The target was an NAD(P)-dependent dehydrogenase of the short-subunit alcohol dehydrogenase family, from Actinomycetes.

Target sequence: MADLTGKSIIVTGAGQGIGLALARNFARNGASVTIAEYNPETAASAEAELVAEGLSVTAVAGDVRSRDDIARTVERALEKFGRIDGLVNNAQISFNGIPLIDHTDDQLQQSVESGAFGSIRFMQAVFPHMKEQGGGSIVNVTSSTALQGFEGGLGYVASKGAIMAATRTAAREWGRHGIRVNAYAPSAMTPASKAFSEAQPEQFAALLSAIPFGRLGDPDADVAPAVSFLLSDDSAFVTGQMFAIDGGQYISPM

Starting nanobody, numbered sequentially along the chain: QVQLVESGGGMVQPGGSLRLSCAASGFTISNSIMSWVRRAPGKGPEWVSDILGKDDKTWYADSVKGRFTISRDNAKNTLYLQMNSLKPEDTALYYCARTELSGSEGFDHWGQGTQVTVSS

All structures and binding effects described here were computed, and none was checked by experiment.

The first variant carried F107→L in the binder's CDR3, where the phenylalanine had rested against target N96. Computed binding went down sharply, and the starting sequence remained the working design. The variant could not be placed reliably on the target. Leucine is hydrophobic too, but it may have been a poor substitute for a flat ring beside the asparagine.

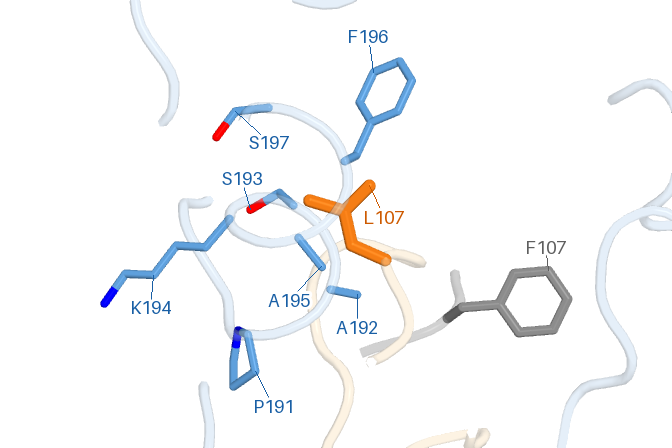
F107→L laid onto the earlier design's pose, with the old side chain gray, the new one orange and target residues P191 through S197 blue. In every panel, a dashed line is a polar contact in that particular model; the text follows the consensus of the predictions, so the two can differ.

E100→S changed a CDR3 glutamate that lay against target Q16. It was predicted to destabilize the complex and was dropped. No dependable binding geometry emerged. Serine's shorter reach toward the glutamine was a possible cause, at least with the rest of the loop unchanged.

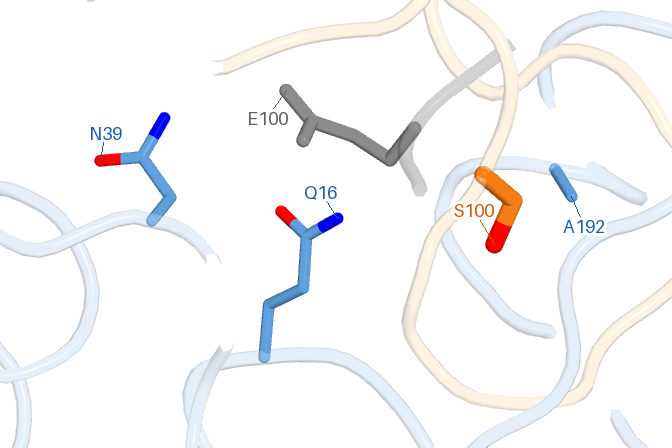
E100→S with target Q16, N39 and A192.

S104→N and D108→E were made together in CDR3. Binder S104 had a backbone hydrogen bond with target S94, and binder D108 sat against target P191 and A192. The pair lowered computed binding greatly and was not kept. The binder's position became uncertain. Both side chains had grown, so crowding was plausible, but this variant could not assign the loss to either.

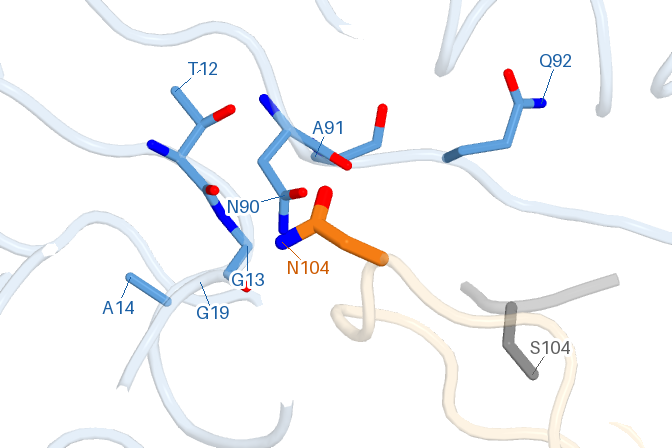
S104→N laid onto the earlier design's pose, with target residues including G13, N90, A91 and Q92.

Another variant combined S102→Y with F107→E, replacing CDR3 residues that touched target G13 and N96, respectively. Computed binding stayed about level, so the working design was unchanged. Binder Y102 contacted target Y38, D63, V64, R65, A91, I93 and S114, hydrogen-bonded to D63 and R65, and made a backbone-to-backbone hydrogen bond with Q92. Binder E107 only grazed target N96, A192 and A195. Elsewhere, binder T99 lost its hydrogen bond to target N96, and binder E105 lost its packing against target Y156. Gains around the tyrosine may have offset these losses.

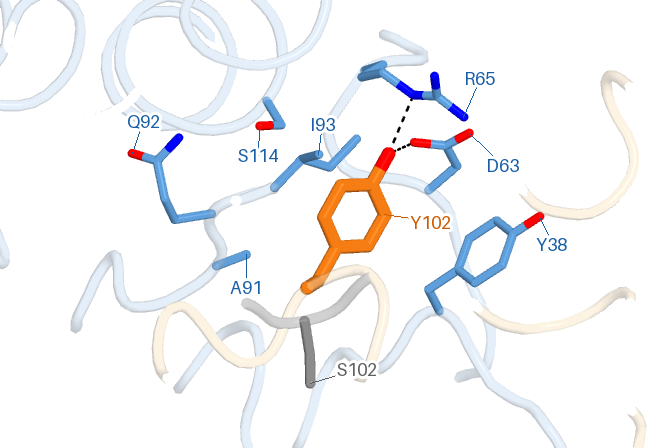
S102→Y with target Y38, D63, R65, A91, Q92, I93 and S114.

W59→Y in CDR2 was paired with T99→H in CDR3. The tryptophan had contacted target F95, T104, D106 and Q107, with a hydrogen bond to T104, while the threonine had hydrogen-bonded to target N96. Computed binding went down, and the variant was set aside. Its modeled complex was too uncertain to show new contacts. Either the smaller ring at 59 or the bulkier residue at 99 could have been responsible.

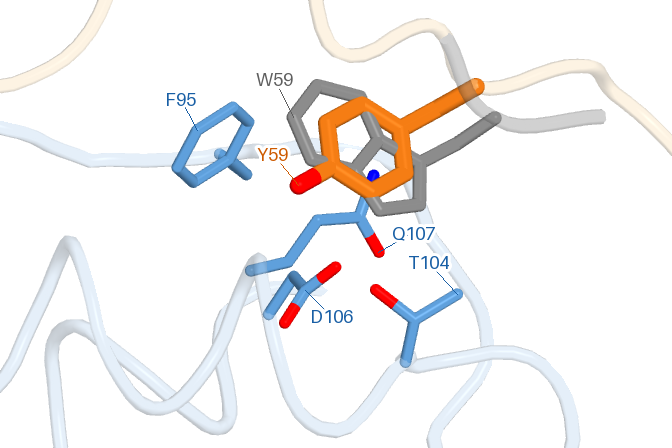
W59→Y with target F95, T104, D106 and Q107.

E100→S and S104→N were then combined, altering the binder residues that met target Q16 and S94. The predicted stability of the complex was essentially unchanged, and neither change was adopted. Binder S100 made only glancing contact with target Q16 and Q92, while binder N104 settled against target Y156. Binder I33 and K57 gained packing with target I93 and D106, respectively, and binder R98 gained a hydrogen bond to target Q16. The bond from binder T99 to target N96 was lost. Since E100→S alone had been unfavorable, the asparagine appeared to compensate, perhaps by shifting the loop.

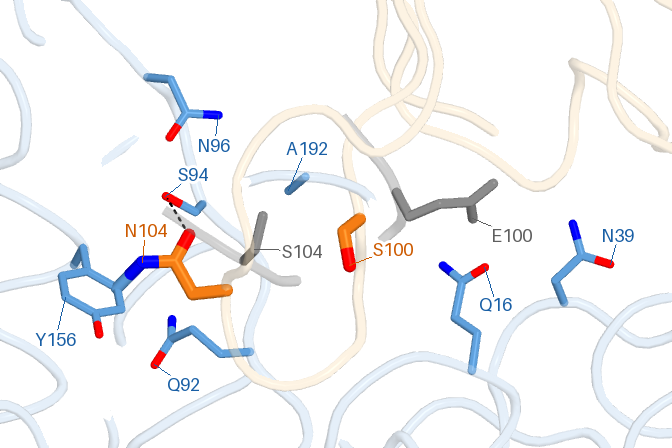
S104→N and E100→S with target residues including Q16, Q92, S94 and Y156.

S102→I put a branched hydrophobic residue in place of the serine beside target G13. This change was predicted to destabilize the complex strongly and was discarded. No trustworthy arrangement of the chains was found. Size alone seemed an unlikely explanation, because tyrosine had fitted here alongside F107→E. Branching close to the backbone, or the lack of a hydroxyl, may have mattered more.

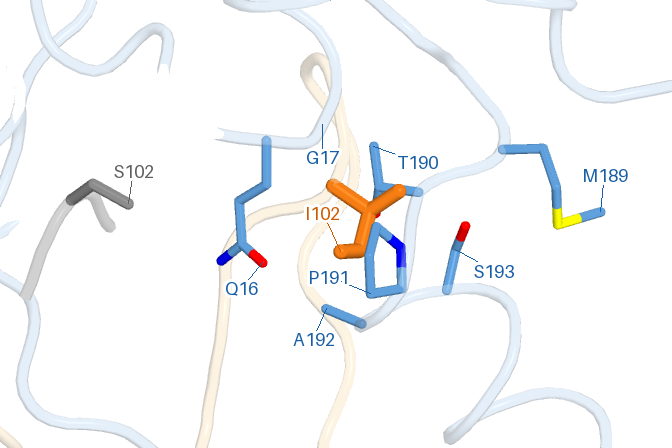
S102→I laid onto the earlier design's pose, with target Q16, G17 and M189 through S193.

S104→L replaced the serine that shared a backbone hydrogen bond with target S94. Computed binding fell steeply, so the serine stayed. The binding mode was unresolved. Leucine retains the same backbone groups, which suggested that its nonpolar bulk was the difficulty. The polar asparagine had been tolerated here, at least together with E100→S.

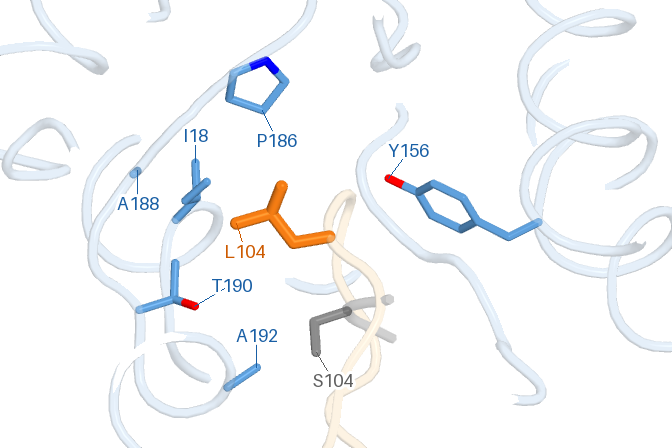
S104→L with target I18, Y156, P186, A188, T190 and A192.

W59→Y was next made alone, at the tryptophan that touched target F95, D106 and Q107 and hydrogen-bonded to T104. Computed binding went up, and this variant became the working design. Binder Y59 kept the contacts with target F95, D106 and Q107 and hydrogen-bonded to D106 instead of T104. Binder L52 also came against target F95. The tyrosine probably preserved aromatic packing while offering the carboxylate a well-placed hydroxyl. This result pointed to T99→H as the liability in the earlier pair.

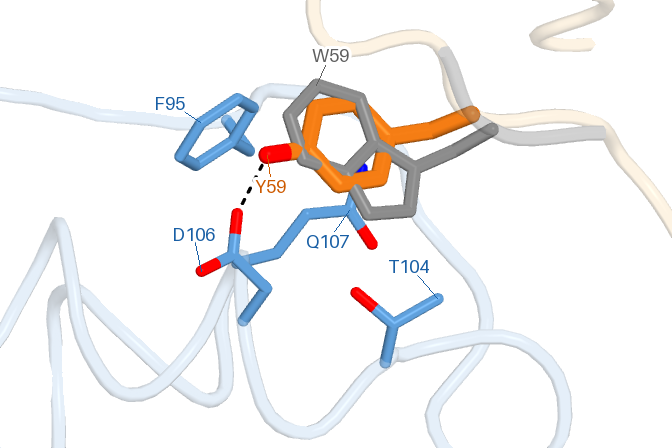
W59→Y with target F95, T104, D106 and Q107.

On that background, D50→F in CDR2 was combined with F107→I. The aspartate had only brushed target F95, I98 and Q107, and the phenylalanine lay against target N96. A large destabilization was predicted, and both changes were dropped. With no reliable structure, their effects could not be separated. The loss echoed that of the aliphatic leucine at 107, although a bulky ring at 50 could also have crowded the interface.

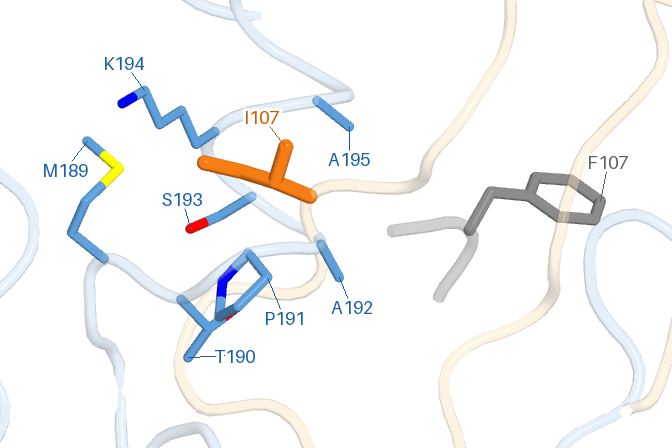
F107→I laid onto the earlier design's pose, with target M189 through A195.

D108→E by itself lengthened the acidic side chain next to target P191 and A192. Computed binding went far down, and the aspartate was retained. The model gave no clear placement for this variant. Because the charge was conserved, the extra methylene probably fitted poorly against this helical part of the target. The change might also have been enough to explain the earlier loss with S104→N.

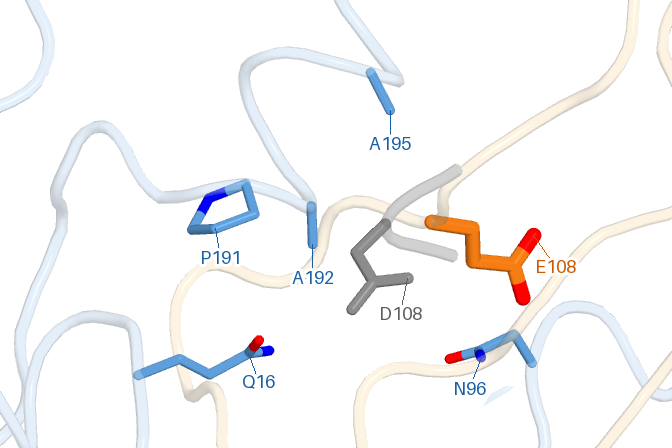
D108→E laid onto the earlier design's pose, with target Q16, N96, P191, A192 and A195.

In CDR1, F27→N was made together with I33→V. Binder F27 had marginal contact with target E41, and binder I33 leaned on target F95. Together they were predicted to destabilize the complex severely, and the working design stood. New contacts could not be read with confidence. A phenylalanine at 27 often supports the fold of CDR1, and valine would offer the target's ring less surface, but neither explanation was tested separately.

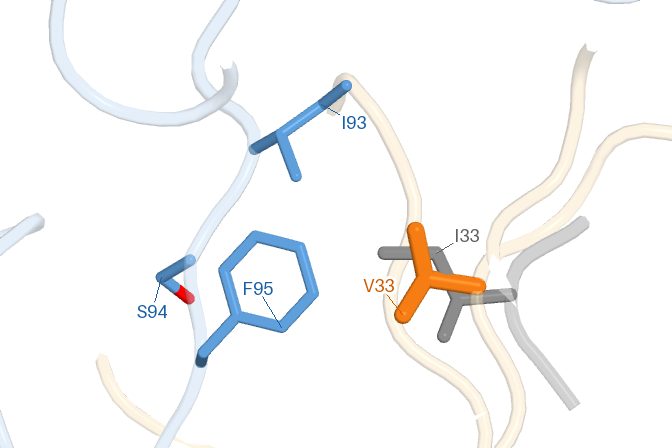
I33→V with target I93, S94 and F95.

K54→R exchanged one basic residue for another in CDR2, where the lysine had scarcely reached target Y38. The change was predicted to stabilize the complex and joined W59→Y in the working design. Binder R54 packed against target Y38 and formed a backbone hydrogen bond with it. Binder W47 gained contact with target Q107, while binder D50 packed against target F95 and hydrogen-bonded to Q107. Arginine's flat guanidinium group likely suited the aromatic ring better than lysine's amine had.

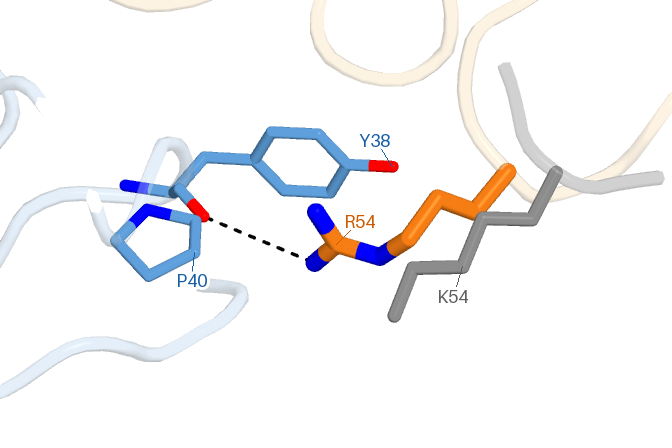
K54→R with target Y38 and P40.

L101→V and F107→Y were introduced together in CDR3. The leucine had contacted target Y38 and I93, and the phenylalanine target N96. Computed binding went up, and both changes entered the working design. Binder V101 kept the leucine's partners, while binder Y107 stayed against target N96 and added a hydrogen bond to its backbone. Binder I33 and D50 lost their packing with target F95, as did binder W47 with target Q107. Keeping the ring while adding a hydroxyl was a plausible source of the gain, but neither change was tested alone.

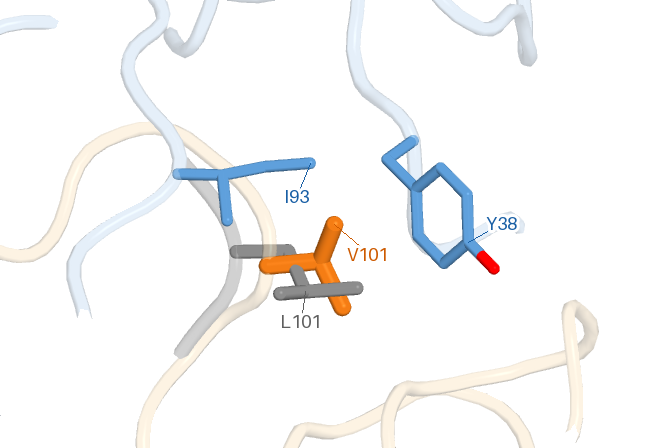
L101→V with target Y38 and I93.

The best design overall carried K54→R, W59→Y, L101→V and F107→Y. Its computed binding was far above that of the start, and its interface was modeled with confidence.

Final sequence: QVQLVESGGGMVQPGGSLRLSCAASGFTISNSIMSWVRRAPGKGPEWVSDILGRDDKTYYADSVKGRFTISRDNAKNTLYLQMNSLKPEDTALYYCARTEVSGSEGYDHWGQGTQVTVSS

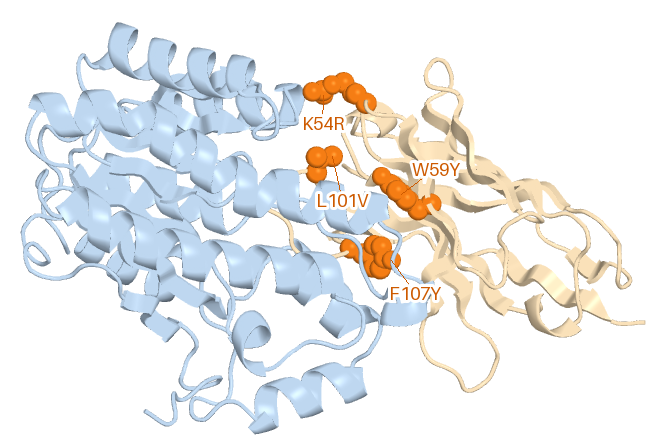
The whole final complex, with the target pale blue, the binder pale orange and the side chains that differ from the start as orange spheres.

Taken together, the predictions favored a binder that covered target Y38 and the loop from I93 to I98 with side chains able both to pack and to hydrogen-bond. The clearest preferences were tyrosine at binder 59, facing target F95, D106 and Q107, and arginine at binder 54, against target Y38. Tyrosine at binder 107, on target N96, and hydrophobic valine at binder 101, against target Y38 and I93, were favored as a pair. Binder positions that were never varied also lined the final interface, including K57 and D55 in salt bridges with target D106 and R65, respectively. Binder E105 hydrogen-bonded to target Y156, and binder W47 rested on target I98.

Elsewhere in CDR3, the predictions favored keeping T99 by target N96, E100 by target Q16, the short D108 by target P191 and A192, and polar residues at binder 102 and 104. They argued against isoleucine at 102, leucine at 104 or 107, glutamate at 108, serine at 100 on its own, and probably histidine at 99. D50→F with F107→I, and F27→N with I33→V, were disfavored as pairs, with the share of each change unresolved.